The starting design is a 65-residue helical minibinder that rests its second and third helices, and the loop between them, against a ribonucleotide reductase stimulatory protein from Caudoviricetes.

Target sequence: MDNILIAYKSLGGNCDRVIKKLGIGGFKIDGDNIYDFNDDSKFYLLIPTYEEEWIGDAWDFMDDYHENCLGIIGSGNFNFGDDMFIFTANDMSKKYNIPVIYSIENFGNKKDINNIKELLQIN

Starting design: PSELEELRKYFKELIQKYTPEEAMRIIIRIVEYFMNNHDGDDDDDDEYYIMFQYFLLYLQEMMRQ

Computed backbone of the complex, before any changes:
Amino acid sequence: MDNILIAYKSLGGNCDRVIKKLGIGGFKIDGDNIYDFNDDSKFYLLIPTYEEEWIGDAWDFMDDYHENCLGIIGSGNFNFGDDMFIFTANDMSKKYNIPVIYSIENFGNKKDINNIKELLQIN
Amino acid sequence: PSELEELRKYFKELIQKYTPEEAMRIIIRIVEYFMNNHDGDDDDDDEYYIMFQYFLLYLQEMMRQ
């Protein structure tokens, strides 16, 4: 049984912490490493919420690999307001027609981690 | 003062010294250093990550103006 991969971006450490708490390996999107991604791999995207200029590599990654993405998990902050809470995830969902399957604030809580594990069928 | 409050003071000083873009790049590197020296699933670090996010969002907003 092949493991489901999470590709993720992180600037403030929140998404890094989510990956650590999930106990799985992930592909960290970091600049030019997007060319190292195996284009046969299906993945879920874990994306924080920033203007595109700070996470342009994540947008470039999704331009290349969106057809392999099964769903988007957004990490946000309520300072954006409830309707803009995870605006990056929502913008990507709209651009690539990929569902946002879960959302968390920052690094989430224990319930969030357990819910993501169940959703992604991680042990 | 606690380590968290010393780091908060340092971030405030960065914002005074540097442009918002420069300060944001410095803070991102500090976050990377912090993570290399801390266990990512330690709940005692929660307040650090909340502070990191606050300053990154603050600086992003300053750049929009």
């Amino acid at each position: 049984m092949d493991n489901i991969l999470i590709a993720y971006k992180s600037l403030g450490g929140n998404c890094d912490r989510v990956i650590k708490k999930l106990g799985i390996g992930g592909f960290k999107i970091d600049g030019d490493n997007i060319y190292d991604f195996n284009d046969d791999s299906k993945f879920y995207l874990l994306i924080p919420t920033y203007e595109e200029e700070w996470i342009g590599d994540a947008w470039d990654f999704m331009d290349d690999y969106h057809e392999n993405c099964l769903g988007i998990i957004g990490s946000g902050n309520f300072n954006f307001g409830d309707d803009m809470f995870i605006f990056t995830a929502n913008d990507m969902s709209k651009k690539y027609n990929i569902p946002v399957i879960y959302s968390i604030e920052n690094f989430g809580n224990k319930k969030d981690i357990n819910n993501i594990k169940e959703l992604l069928q991680i042990n | 003062p606690s380590e968290l409050e010393e780091l908060r003071k340092y971030f405030k000083e960065l914002i005074q010294k540097y442009t918002p873009e420069e300060a944001m790049r410095i803070i991102i590197r500090i976050v990377e250093y912090f993570m290399n020296n801390h266990d990512g699933d330690d709940d005692d670090d929660d307040e650090y990550y909340i502070m990191f996010q606050y300053f990154l969002l603050y600086l992003q907003e300053m750049m929009r103006q």

On binder helix 2, Met24 and Ile28 pack against target Trp54. The loop and the acidic start of helix 3 meet target Arg17 and Lys21, and the rest of helix 3 runs past target Phe107, Tyr50 and Phe80 to Glu51. All structures and binding effects here are computed, and it would take experiments to confirm them. Each variant makes replacements in the working design, the best binder so far, and is compared with it.

What follows from Leu56→Ile and Leu57→Tyr in helix 3? The calculation disfavors the pair. Ile56 still packs against target Tyr50, while Tyr57 keeps target Phe80 and trades Asn77 for packing and a backbone hydrogen bond at Asn79. Binder Gln53 loses its hydrogen bond to target Tyr50, suggesting that the new shapes shift the helix.

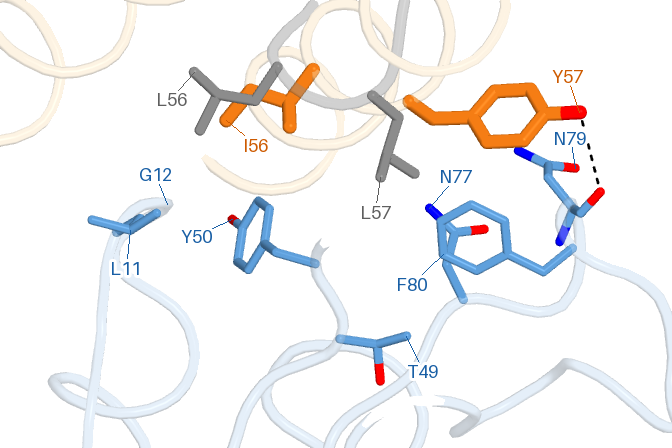
Leu56→Ile and Leu57→Tyr near target Tyr50, Asn79 and Phe80, with old side chains gray, new ones orange and target residues blue. Each close-up shows one of several predicted models, with close polar atoms joined by dashes; the text counts only contacts that most of the models share.

How do Glu21→Lys in helix 2 and Arg64→Asp in helix 3 fare? They are strongly disfavored, and no reliable binding arrangement emerges. Glu21 lay against target Trp54, and Arg64 formed a salt bridge with target Glu51. Aspartate could turn that attraction into repulsion, though the two charge reversals cannot be judged separately.

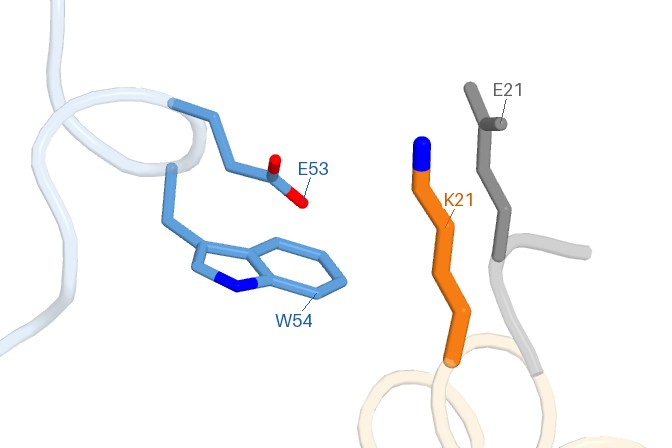
Glu21→Lys beside target Glu53 and Trp54.

What about Asp41→Glu and Asp42→Ala in the loop? This variant is disfavored. Position 41 gives up its glancing contact with target Arg17, Lys20 and Lys21, while Ala42 preserves the backbone hydrogen bond to Arg17. Removing negative charge beside this basic patch may be the cost.

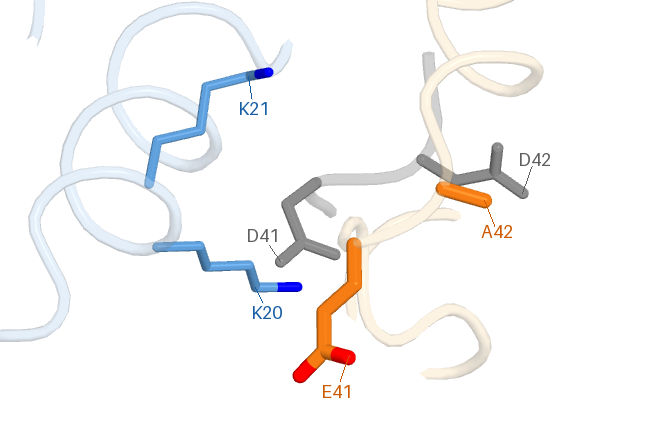
Asp41→Glu and Asp42→Ala near target Lys20 and Lys21.

How does Met24→Leu in helix 2 combine with Gly40→Asp in the loop? The calculation heavily disfavors the combination and cannot place the binder with confidence. Met24 touched target Tyr50 and Trp54, and Gly40 made a backbone hydrogen bond to target Arg17. That bond may depend on a turn that glycine adopts especially easily.

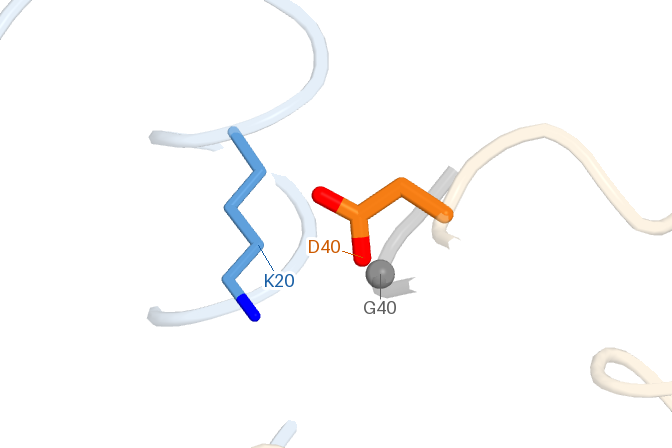
Gly40→Asp beside target Lys20.

What happens when helix 3 takes Asp46→Tyr and Leu57→Ser? The variant is strongly disfavored, and its docking is uncertain. Tyrosine cannot reproduce the salt bridge from Asp46 to target Arg17, and serine offers less surface than leucine did to target Asn77 and Phe80. Either loss could matter.

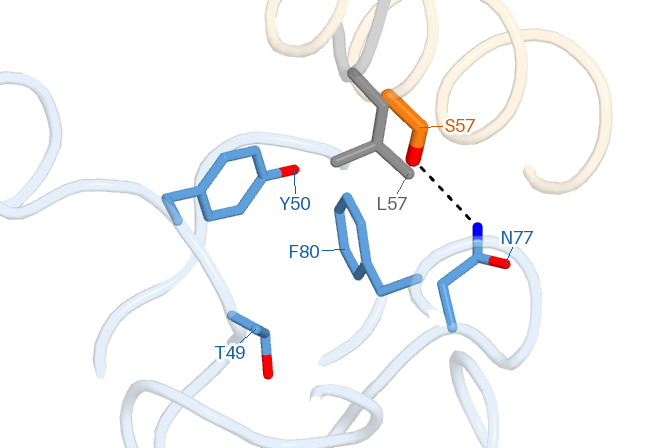
Leu57→Ser near target Asn77 and Phe80.

What is the effect of Ile28→Gln and Met35→Gln in helix 2? They are disfavored by a wide margin, with no dependable model of the complex. Ile28 nestled against target Leu11 and Trp54, and Met35 against target Asp16. A polar amide probably suits the hydrophobic site at position 28 poorly.

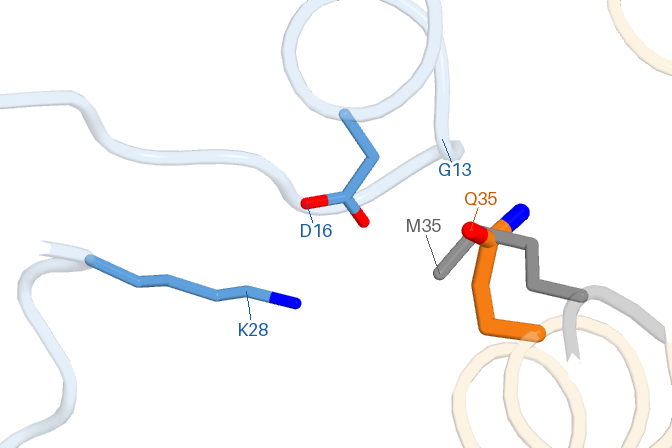
Met35→Gln near target Gly13, Asp16 and Lys28.

How does Met24→Leu fare alongside Ile50→Gln in helix 3? The calculation disfavors this pairing. Leu24 holds target Trp54 but loses Tyr50, and Gln50 only grazes target Phe107, where isoleucine packed. Binder Gln53 and Leu56 also lose contacts with target Tyr50, and a new salt bridge from binder Asp46 to target Lys21 apparently fails to compensate.

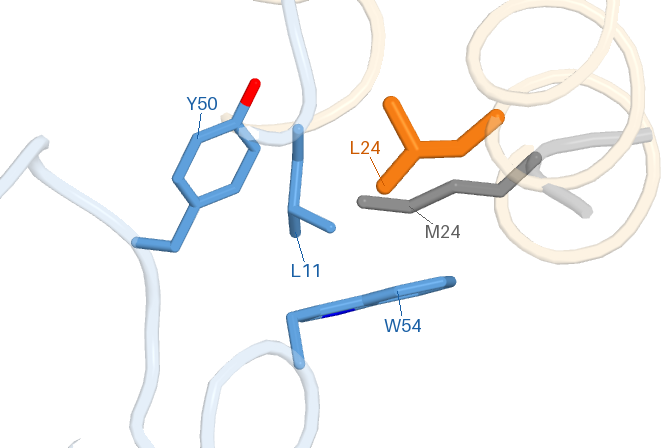
Met24→Leu among target Leu11, Tyr50 and Trp54.

What comes of Val31→Met in helix 2 with Asp39→Glu in the loop? The pair is strongly disfavored, leaving the binder's placement unresolved. Val31 sat against target Gly12, whereas Asp39 only brushed target Lys20. Glycine lets a helix approach closely, so a long methionine may not fit.

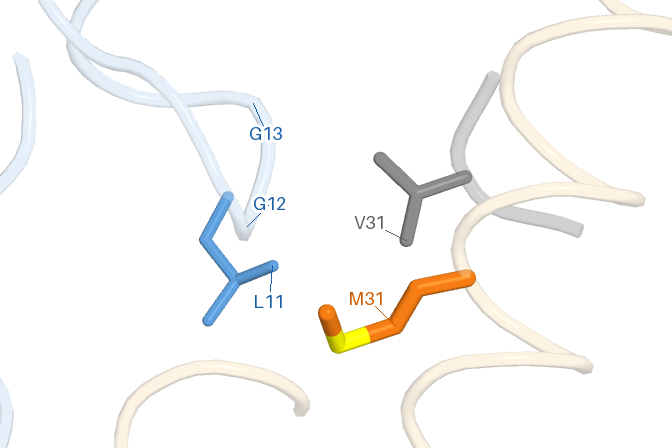
Val31→Met beside target Leu11, Gly12 and Gly13.

How are Val31→Asn and Arg64→Tyr judged? They are heavily disfavored, and no trustworthy complex results. Asparagine may bury polar atoms where valine met target Gly12, and tyrosine cannot supply arginine's salt bridge to target Glu51.

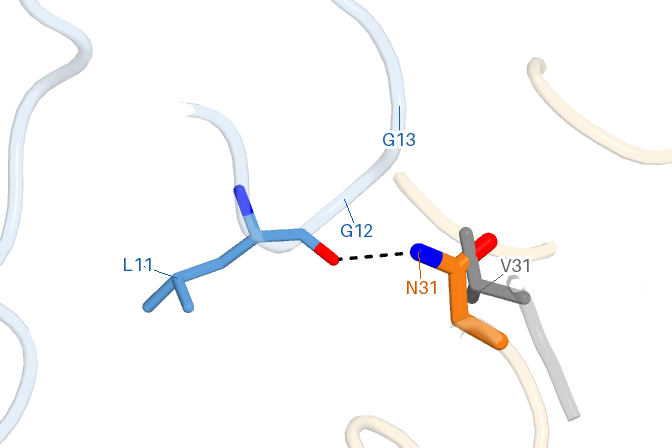
Val31→Asn near target Leu11, Gly12 and Gly13.

And Val31→Ser with Asp42→Trp? The calculation strongly disfavors them and settles on no clear arrangement. Serine may underfill valine's place against target Gly12. Tryptophan removes a charge and adds bulk where Asp42 made a backbone hydrogen bond to target Arg17, possibly distorting the loop.

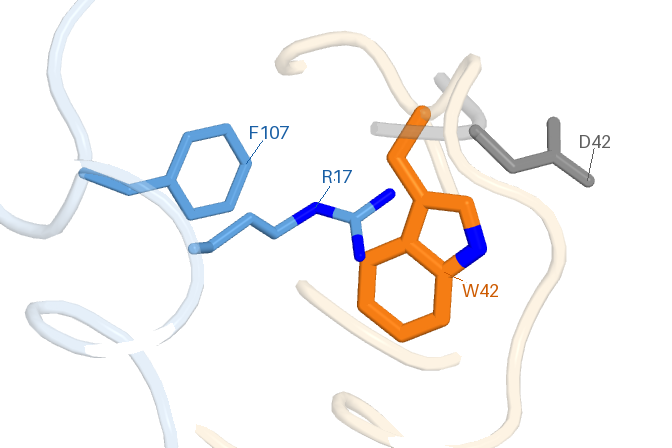
Asp42→Trp near target Arg17 and Phe107.

What do Ile50→Leu and Phe52→Gln do in helix 3? The variant is greatly disfavored and cannot be positioned reliably. Ile50 packed against target Phe107, while Phe52 scarcely reached target Gly12. These contacts do not explain so large an effect, although Phe52 might support the binder's own fold.

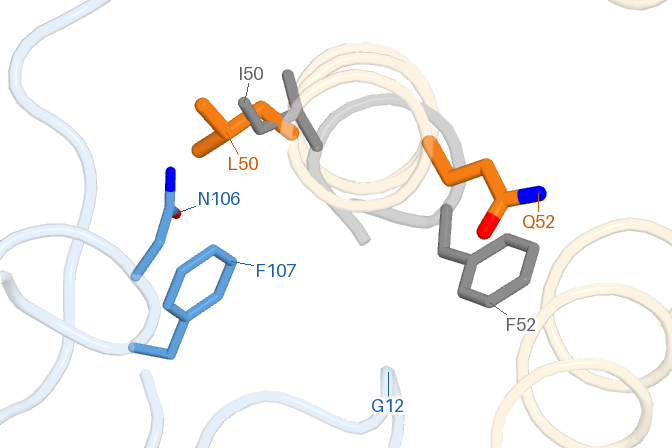
Ile50→Leu and Phe52→Gln near target Gly12, Asn106 and Phe107.

What if Asp39→Glu accompanies Tyr49→Trp in helix 3? The result is disfavored. Trp49 keeps tyrosine's contacts with target Gly13, Arg17 and Phe107 and adds Gly12, while Glu39 finds no lasting partner. Binder Asp42 and Asp43 lose their links to target Arg17 and Lys21, perhaps because the larger ring displaces the loop.

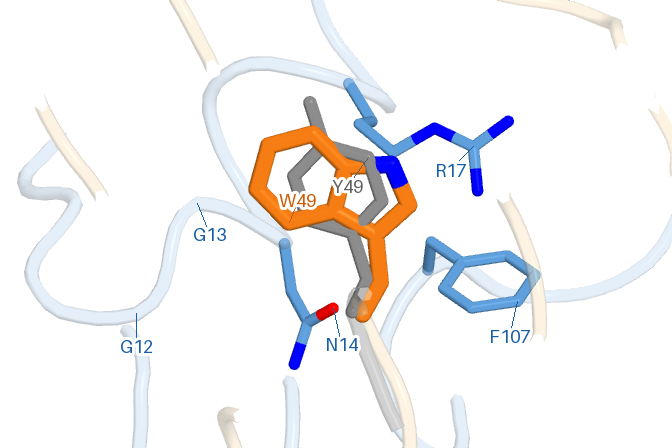
Tyr49→Trp among target Gly12, Gly13, Arg17 and Phe107.

How does Ile50→Leu fare with Leu57→Thr? The calculation favors this variant, which becomes the working design. Leu50 retains target Phe107, and Thr57 keeps target Phe80 while releasing Asn77. Binder Glu61 now also reaches Phe80, so the smaller threonine may let the helix settle closer, though neither replacement is tested alone.

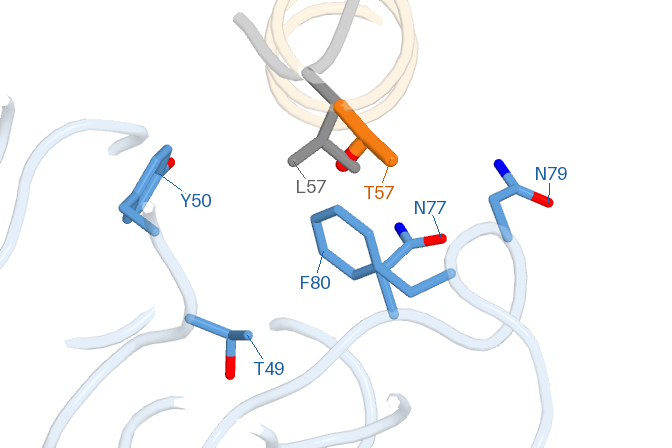
Leu57→Thr near target Asn77, Asn79 and Phe80.

What results from Glu21→Arg with Glu61→Arg in helix 3? The pair is favored, and both are carried forward. Arg21 turns a light touch on target Trp54 into packing and forms a salt bridge with target Glu53. Where Glu61 lay against target Phe80, Arg61 hydrogen-bonds to that residue's backbone, pairs with target Asp83 and packs against Met84. Both sites have an acidic neighbor, which plausibly suits arginine better than glutamate.

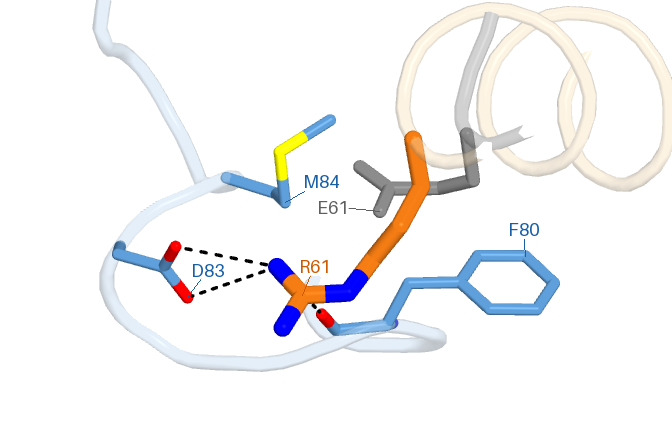
Glu61→Arg beside target Phe80, Asp83 and Met84.

How do Met35→Lys and Arg61→Phe compare with that design? They are favored by the calculation and enter the working design. Lys35 replaces packing against target Gly13 and Asp16 with a salt bridge to Asp16, despite the like charge of target Lys28 nearby. Phe61 surrenders arginine's polar bonds and lies against target Phe80 and Met84, a hydrophobic surface that should suit a ring. Either replacement could be responsible.

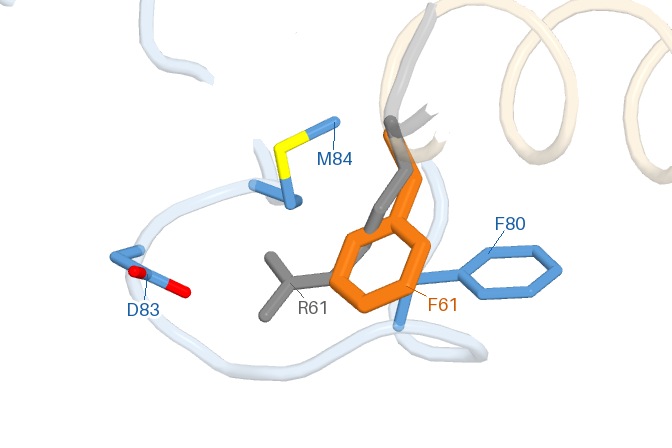
Arg61→Phe beside target Phe80, Asp83 and Met84.

What about Tyr33→Glu in helix 2 with Asp41→Leu in the loop? The calculation is essentially indifferent, so the working design stays. Position 33 has no stable target contact in either form. Leu41 packs against target Lys20 and Lys21, where aspartate only skimmed the basic patch, but the added contact brings no evident net gain.

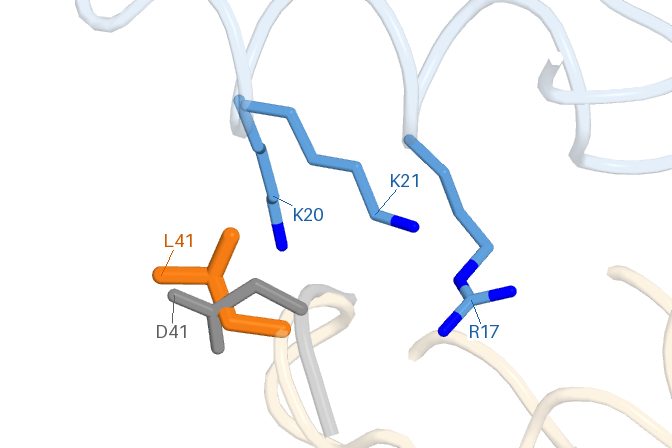
Asp41→Leu near target Arg17, Lys20 and Lys21.

What follows from Met24→Phe and Phe52→Ser? This variant is disfavored. Phe24 adds target Leu11 to methionine's contacts with Tyr50 and Trp54, but binder Ile28 loses Trp54, suggesting crowding. Ser52 drops the faint contact with target Gly12 and may also weaken the binder's internal packing.

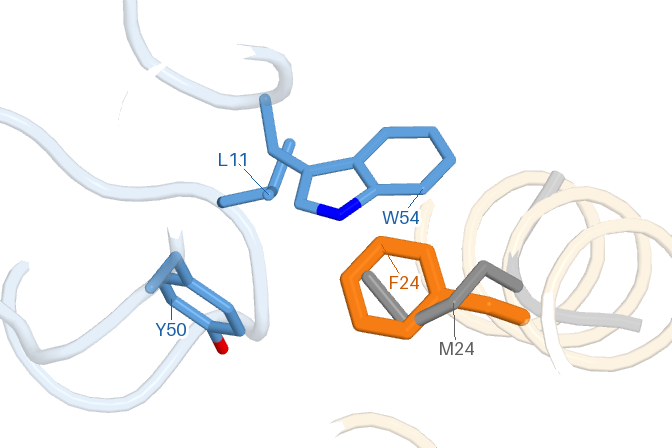
Met24→Phe among target Leu11, Tyr50 and Trp54.

How do Arg21→Asn and Gln53→Tyr fare? They are neither favored nor disfavored, and are not kept. Asn21 retains target Trp54 but loses the salt bridge to Glu53. In helix 3, Tyr53 exchanges glutamine's hydrogen bonds to target Asn14 and Tyr50 for broader packing and bonds to the backbone of target Thr49 and Ser75. Gains and losses may cancel.

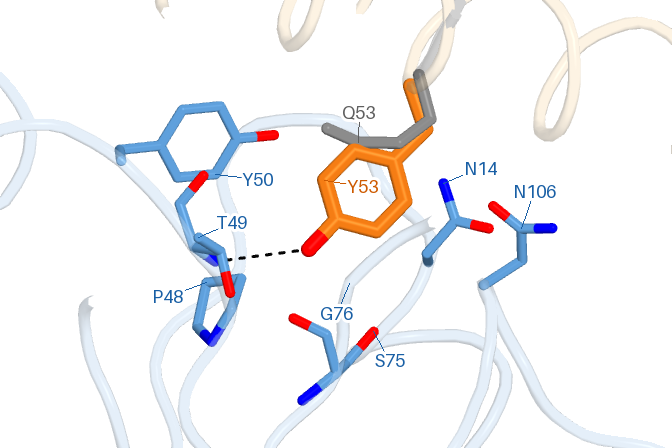
Gln53→Tyr among target Asn14, Thr49, Tyr50, Ser75 and Asn106.

The best design overall carries Glu21→Arg, Met35→Lys, Ile50→Leu, Leu57→Thr and Glu61→Phe. The calculation strongly favors it over the start and predicts its interface with confidence.

Final design: PSELEELRKYFKELIQKYTPREAMRIIIRIVEYFKNNHDGDDDDDDEYYLMFQYFLTYLQFMMRQ

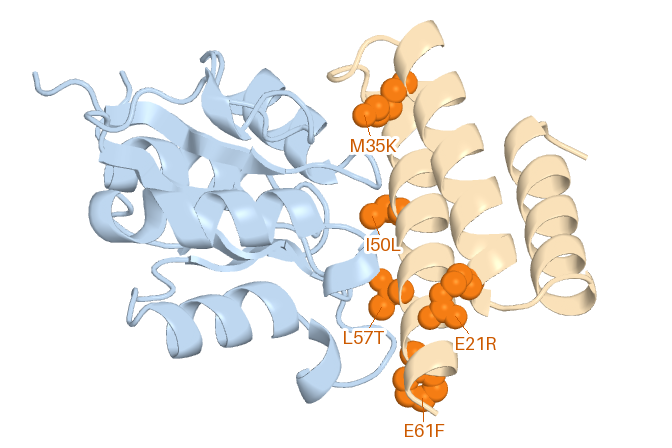
The whole final complex, with the target pale blue, the binder pale orange and side chains that differ from the start as orange spheres.

For this target, the predictions favor fitted hydrophobic side chains on its aromatic residues: binder Met24 and Ile28 at target Trp54, Met24 and Leu56 at target Tyr50, Tyr49 and Leu50 at target Phe107, and a compact Thr57 with an aromatic Phe61 at target Phe80. A small, nonpolar Val31 covers target Gly12, and binder Gln53 supplies hydrogen bonds in the middle of the interface.

Around that center, they favor complementary charges. Binder Arg21, Lys35 and Arg64 face target Glu53, Asp16 and Glu51, while binder Asp43 and Asp46, following a loop that keeps Gly40, face target Lys21 and Arg17.

Because the replacements come in pairs, advice on any single position is an inference. The predictions argue against stripping acid from the loop region, removing the positive charge at binder position 64, putting polar side chains at 28, 31, 50 or 52, and adding bulk at 24, 31, 49 or 57, even where a larger side chain makes new contacts.